A protein surface rich in charged and polar groups is a demanding partner: each group that a binder covers gives up some of its water and needs something suitable in return. The site considered here, on a bacterial putative pterin-4-alpha-carbinolamine dehydratase, mixes lysines, glutamates and exposed loop backbone with a few nonpolar side chains. A 93-residue minibinder meets these helices and loops mainly with its β-strands. All structures and binding outcomes described here come from computation, not measurement.

Target sequence: MSELKEKHCTPCKKETTPLNAEEIKHFKKKINEDWKVVDDKKIRKSFSVKDFNAAIAFAQKIAVLADEEDHHPDLGVHYGSVEVEISTHNIGGLSPNDFILAAKIDAI

Starting binder sequence: QRSVEKDADDVIVRLVLRDKNRAMLRFLFDNDDTAEFYINYEKDELIDIVFINGEDSEGRAEVRDGRARVYVRIDDRERNVDIDFDELTFTIQ

Here is the predicted structure of the unmutated complex.
Amino acid sequence: MSELKEKHCTPCKKETTPLNAEEIKHFKKKINEDWKVVDDKKIRKSFSVKDFNAAIAFAQKIAVLADEEDHHPDLGVHYGSVEVEISTHNIGGLSPNDFILAAKIDAI
Amino acid sequence: QRSVEKDADDVIVRLVLRDKNRAMLRFLFDNDDTAEFYINYEKDELIDIVFINGEDSEGRAEVRDGRARVYVRIDDRERNVDIDFDELTFTIQ
Repeated sequence: MSELKEKHCTPCKKETTPLNAEEIKHFKKKINEDWKVVDDKKIRKSFSVKDFNAAIAFAQKIAVLADEEDHHPDLGVHYGSVEVEISTHNIGGLSPNDFILAAKIDAI
Repeated sequence: QRSVEKDADDVIVRLVLRDKNRAMLRFLFDNDDTAEFYINYEKDELIDIVFINGEDSEGRAEVRDGRARVYVRIDDRERNVDIDFDELTFTIQ
């Protein structure tokens, strides 16, 4: 059985139904516990790093993953931290892709 | 939007009725592999099947007269579901 970080994002159709609370609970168990679910529509985590250069470097690693998966987070890059927020915009909520990307980011 | 969800040992199955006589049936397996079937139950049509992960996947649906028989396999996991769209119910086999 492969881990979530080893899976790949698949394009969502516009008519795809977002994950419901039970489905979100299922995926949430598979990512770092510091990820927060926001309004059942997005997930958010802050990553601590040493300084601003480290924050930029971490963001660049995320960018590589996001481009590989064709699924992109919103990033806040600060001195000492990177805030990551993931959702599936075209369906207005969460999909398995959001959790797959989260698991890959956790593994950086 | 009307929906029904049932759990079996290794899968959550969710049926959602949408506008324009469309339905989505989602299989979420405990290893996070997912299959989604898109059906127009007025036109007796399987519109599409979307698999999220899995190396070897197969799906089919026979849609007829307000009912569907759905088969899915992702690798070594397989399930059959019988749907009644008029009653908004299904049975996991």

Each mutant is made from, and compared with, the template, meaning the best design up to that point. The starting binder is the first template.

The D33W+N53D mutations are predicted to spare affinity for the target. Binder Asp33 forms a salt bridge with target Lys7, which tryptophan only grazes. Meanwhile, the new Asp53 loses asparagine's hydrogen bond to the backbone of target His8 but pairs with Lys7, so one salt bridge may stand in for the other.

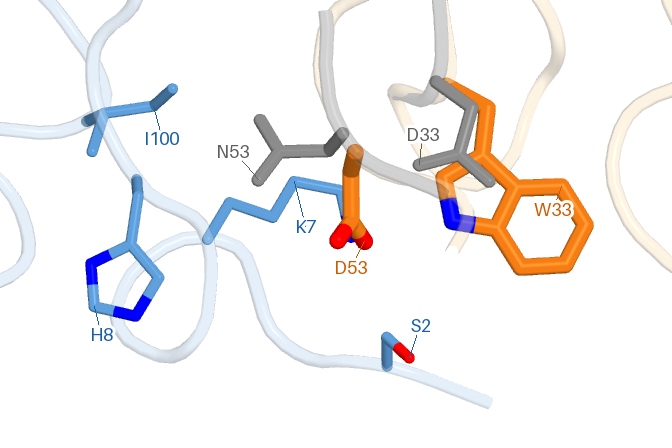
D33W+N53D near target Lys7 and His8, with old side chains in gray, new ones in orange and target residues in blue. Each close-up shows one of several predicted models, with close polar atoms joined by dashes; the text follows the consensus of the predictions, so the two can differ.

The computed outcome of L28V+F29Y is a loss of binding. In the template, Leu28 rests against the target helix at Glu23, His26 and Phe27, while Phe29 hardly reaches His26. The mutant cannot be placed reliably on the target. Valine may be too short to span the gap, but the tyrosine could also be responsible.

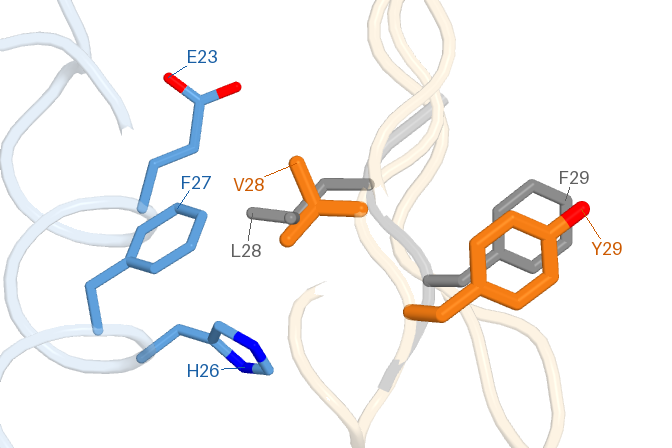
L28V+F29Y beside target Glu23, His26 and Phe27.

R14N: no real change in predicted binding. Binder Arg14 donates a hydrogen bond to the backbone of target Pro18, lies against Asn20 and forms a salt bridge with Glu23. Asparagine keeps only marginal contact. The arginine's polar interactions may do little more than repay the cost of displacing water.

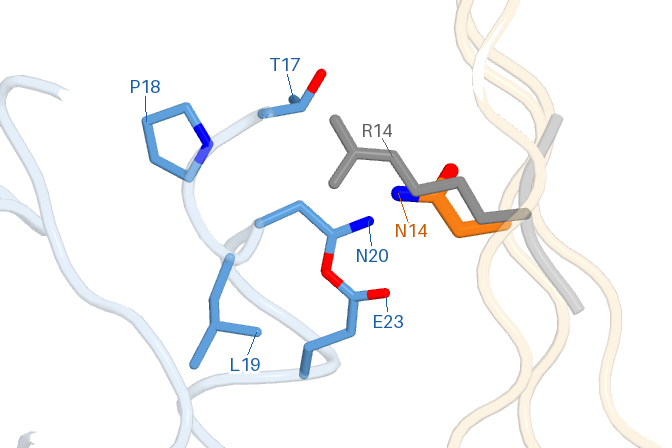
R14N with target Pro18, Asn20 and Glu23.

When I52V is modeled, the complex is essentially unaffected. Binder Ile52 leans on target Pro96, whereas valine, one carbon smaller, just brushes Pro96, His8, Thr10 and Ile100. Binder Tyr38 also loses contact with target Glu15. A slightly looser fit seems acceptable here.

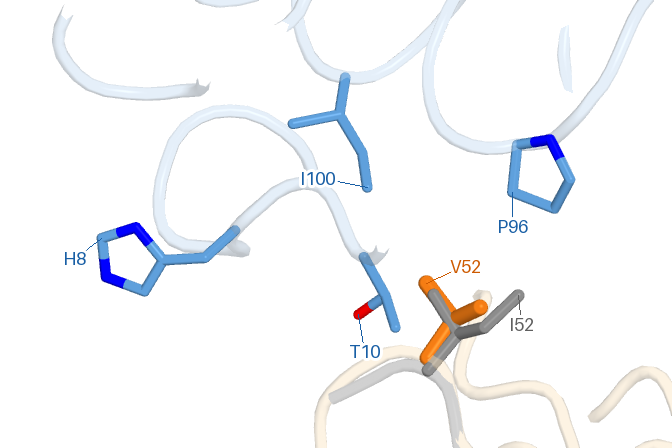
I52V among target His8, Thr10, Pro96 and Ile100.

With R14K+N31M, the binder is predicted to hold the target far less tightly. The mutations replace Arg14, partner of target Glu23, and the loop residue Asn31, whose backbone hydrogen-bonds to target Lys7. No dependable complex emerges, and the old contacts do not explain so large a loss: Arg14 can give way to asparagine, and methionine could in principle make the same backbone bond.

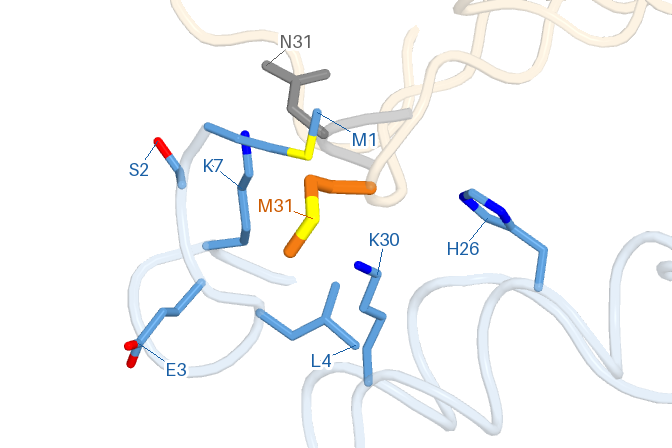
N31M near target Leu4, Lys7, His26 and Lys30.

The bottom line on E5H+R14Q is poorer predicted binding. Binder Glu5 hydrogen-bonds to target Asn20 and sits close to Glu22 and Glu23, and Arg14 engages the same patch. The mutant's position on the target is uncertain. Altering both partners of Asn20 together may cost more than altering one, though neither mutation is tested alone.

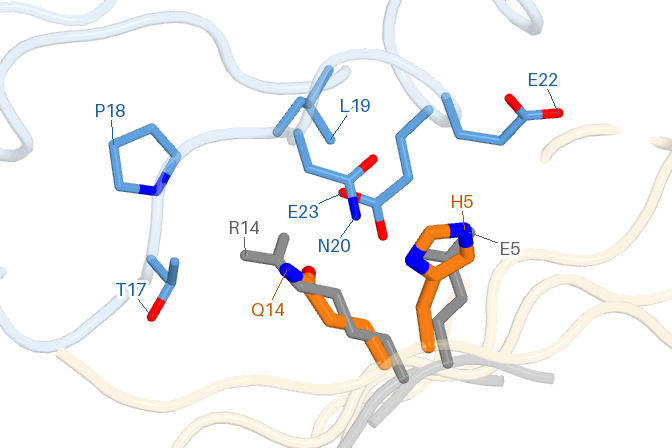
E5H+R14Q facing target Asn20, Glu22 and Glu23.

The N31D mutation leaves computed affinity about where it was. Aspartate preserves the backbone hydrogen bond to target Lys7 and adds contact with Met1, while binder Asn53 no longer rests against target His8. A bond made through the main chain can plausibly survive an exchange of similarly shaped side chains.

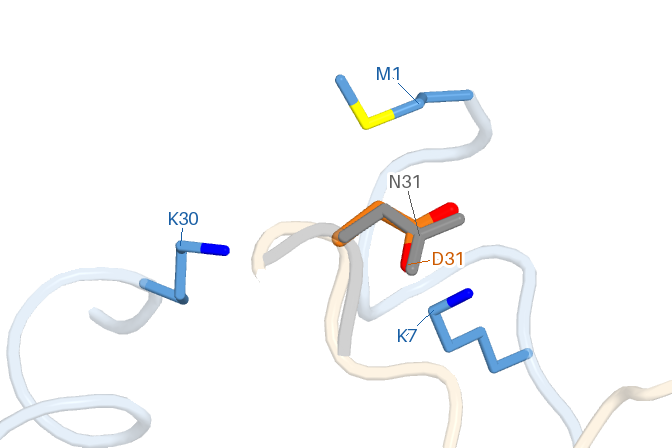
N31D with target Met1, Lys7 and Lys30.

The expected outcome of R18H is no real change in binding. Binder Arg18 hydrogen-bonds to target Thr17 and to the backbone of Glu15. Histidine retains only the Thr17 bond, which suggests that neither the second bond nor arginine's full positive charge is essential.

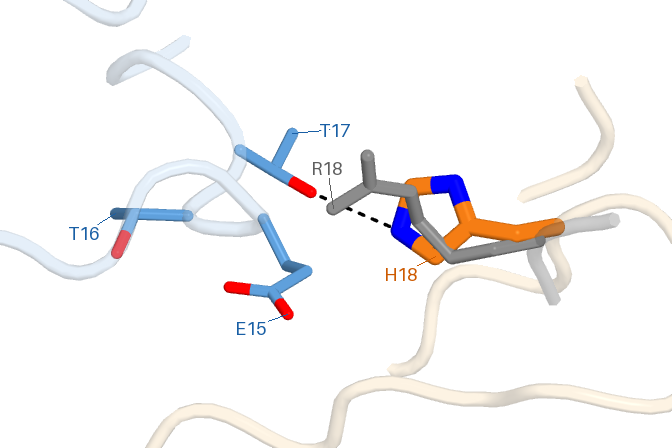
R18H alongside target Glu15, Thr16 and Thr17.

R18Q+N31D: much the same binding, by prediction. Binder Gln18 reproduces both of arginine's hydrogen bonds with a neutral amide, and Asp31 keeps the backbone bond to target Lys7. The polar contacts are conserved, and the starting binder remains the template.

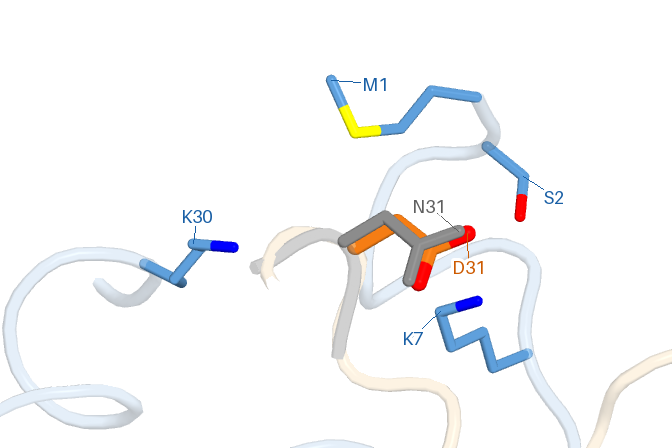
N31D near target Met1, Ser2, Lys7 and Lys30.

When N53Y is modeled, the complex is destabilized. In the template's loop, Asn53 fits against target Lys7 and His8 and hydrogen-bonds to the His8 backbone; the tyrosine mutant has no well-defined binding geometry. Since the earlier Asp53 mutant loses that bond without penalty, the bulk of the ring is the likelier difficulty.

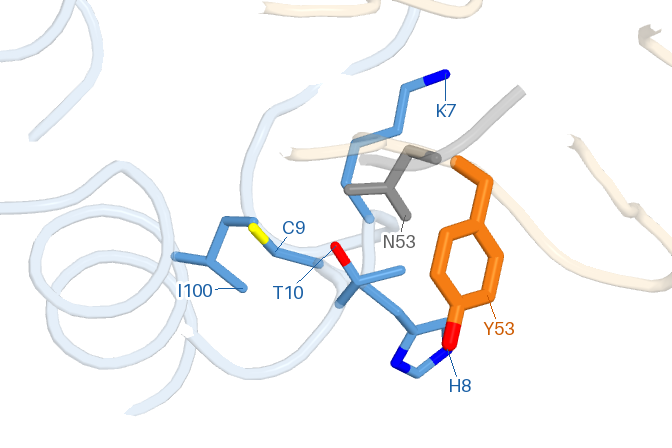
N53Y beside target Lys7, His8, Cys9 and Thr10.

With R18Q+T34V, the binder is predicted to grip the target far more tightly, and this mutant becomes the template. Gln18 keeps the hydrogen bond to the backbone of target Glu15 but here lacks the one to Thr17. Val34, like the threonine before it, only skims target Phe27 and Pro96, so the contacts do not account for the gain. Replacing a hydroxyl with a methyl group may avoid stranding a polar atom beside two nonpolar rings. The neutral result of R18Q+N31D also points toward Val34, although T34V is not tested alone.

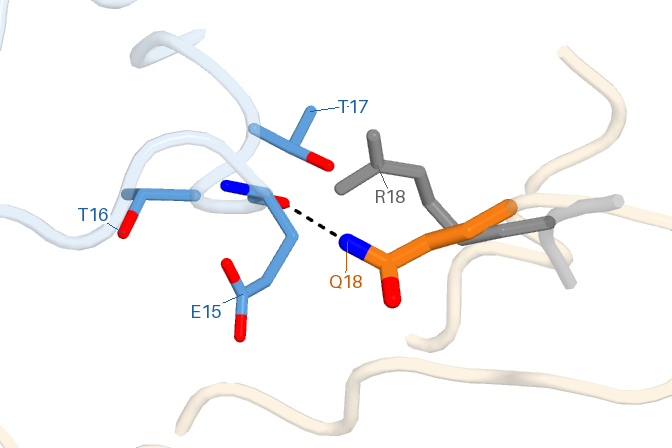
R18Q with target Glu15, Thr16 and Thr17.

The verdict on R26H+V34M is much poorer predicted binding. Binder Arg26 links the backbone of target Thr17, through a hydrogen bond, with Glu23, through a salt bridge. Histidine is shorter and mostly uncharged, so it probably cannot do both, and methionine may crowd the space near target Phe27 and Pro96. The mutant yields no trustworthy structure, and either mutation could be at fault.

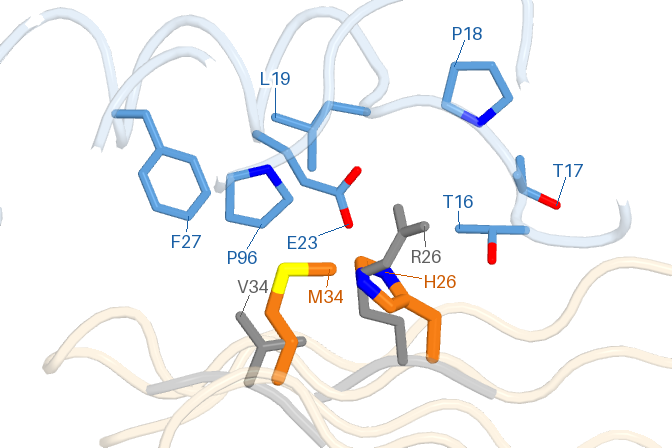
R26H+V34M among target Thr17, Glu23, Phe27 and Pro96.

The Y38F mutation boosts predicted affinity and is carried into the template. Binder Tyr38 lies against target Lys13 and Glu15 and hydrogen-bonds to Thr16. Phenylalanine gives up that bond but nestles against all three residues, and binder Met24 gains contact with Thr16 too. Closer packing is apparently worth more here than a hydroxyl that must shed water to make its bond.

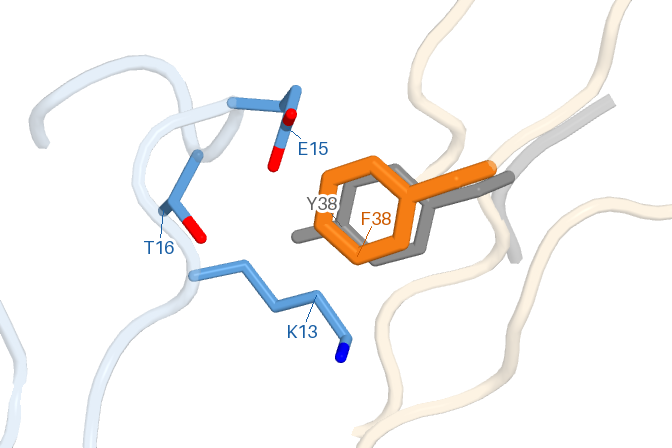
Y38F against target Lys13, Glu15 and Thr16.

The computed outcome of R26V+F29H is a large loss of binding. Valine's side chain can supply neither Arg26's hydrogen bond to target Thr17 nor its salt bridge with Glu23, while histidine replaces a phenylalanine at the fringe of the interface. The mutant finds no convincing placement. Both mutants lacking Arg26 fare very badly, which implicates the arginine, but each carries a second mutation.

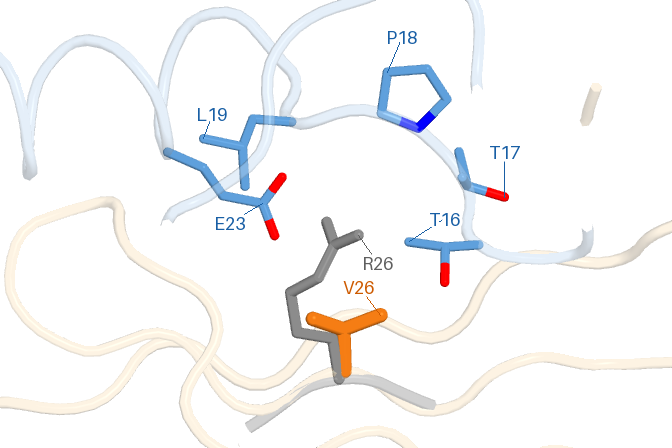
R26V, superimposed on the template's pose, with target Thr17, Leu19 and Glu23.

E5L+L28I: a better binder by prediction, and the next template. Leu5 forfeits glutamate's hydrogen bond to target Asn20, but removes a negative charge from beside Glu22 and Glu23 and settles against both. Ile28 keeps leucine's contacts with target Glu23, His26 and Phe27. Elsewhere, binder Ile12 now meets target His26, and binder Arg26 meets target Leu19. Relief of repulsion and a closer fit along the helix may both contribute, and their shares cannot be separated.

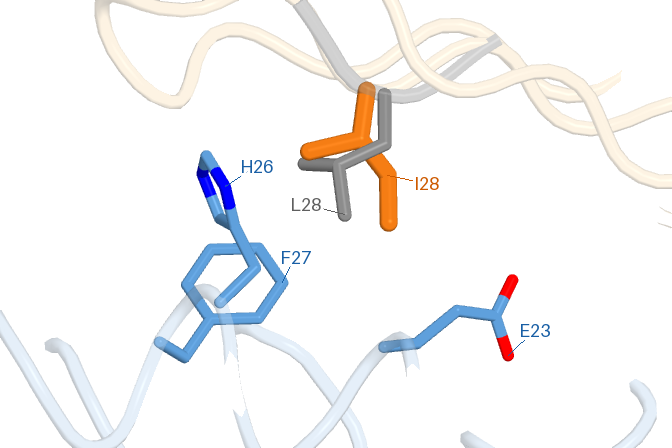
L28I beside target Glu23, His26 and Phe27.

When R22K+F38V is modeled, the complex is less stable. Binder Lys22 forms a salt bridge with target Glu15, which arginine scarcely reaches, and binder Glu36 gains a hydrogen bond to target Thr16. Val38, however, loses nearly all of the ring's contact with target Lys13, Glu15 and Thr16. The new polar bonds seem unable to make up for the missing packing.

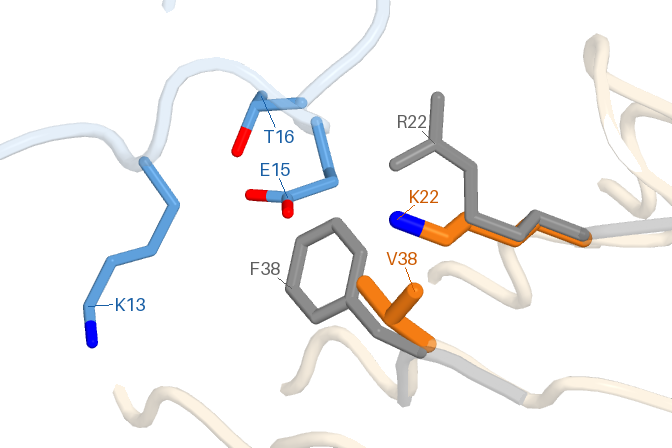
R22K+F38V near target Lys13, Glu15 and Thr16.

With M24H, the binder is expected to bind about as tightly as before. Histidine keeps methionine's contacts with target Thr16 and Thr17 and adds hydrogen bonds to both the backbone and side chain of Thr17, while binder Asn53 slips away from target Lys7. The cost of burying a polar ring may cancel the benefit of those bonds. The template keeps Met24.

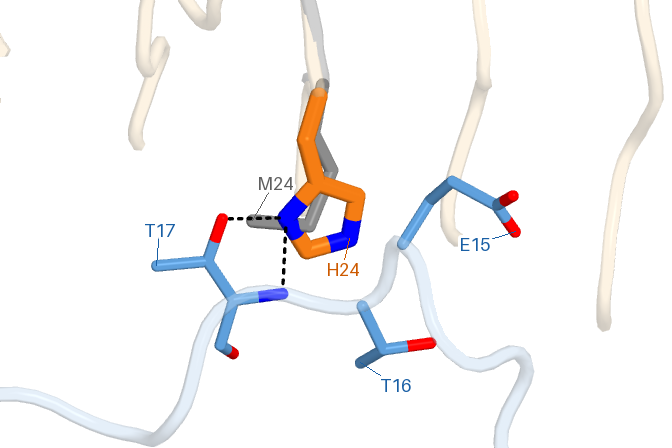
M24H alongside target Glu15, Thr16 and Thr17.

The best design of the series carries E5L+R18Q+L28I+T34V+Y38F. It is predicted to bind far better than the starting binder, and its interface is modeled with confidence.

Final binder sequence: QRSVLKDADDVIVRLVLQDKNRAMLRFIFDNDDVAEFFINYEKDELIDIVFINGEDSEGRAEVRDGRARVYVRIDDRERNVDIDFDELTFTIQ

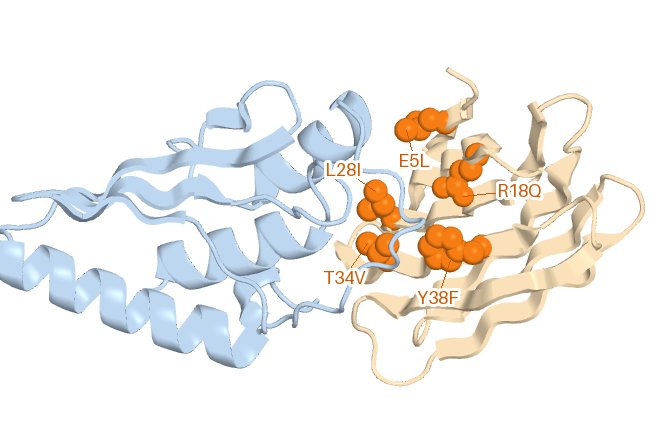
The final complex, with the target in pale blue, the binder in pale orange and the side chains that differ from the start as orange spheres.

Against this target, the predictions favor well-sized nonpolar side chains set among polar contacts. On the binder, that means phenylalanine at 38 against the target loop from Lys13 to Thr16, isoleucine or leucine at 28 against the helix bearing His26 and Phe27, valine at 34 beside Pro96, and leucine at 5 opposite Glu22 and Glu23. Binder Arg26 appears to be the main polar anchor, joining the target's Thr17 backbone to Glu23. Of these preferences, only Phe38 rests on a single mutation; the others are inferred from pairs.

Binder Asp32, Asp33 and Asp48 complement target Lys30, Lys7 and Lys13, respectively, although Asp32 and Asp48 are never varied and the partner for Lys7 can apparently sit at position 53 instead. There is latitude elsewhere: the binder accepts asparagine at 14, histidine or glutamine at 18, histidine at 24, aspartate at 31 and valine at 52.

The predictions disfavor tyrosine at binder position 53, the pairs R14K+N31M and E5H+R14Q, and the mutants that replace Arg26, shrink position 28 or 38 to valine, or lengthen position 34 to methionine. They give little reason to add a hydrogen bond or salt bridge for its own sake, least of all at the expense of close packing.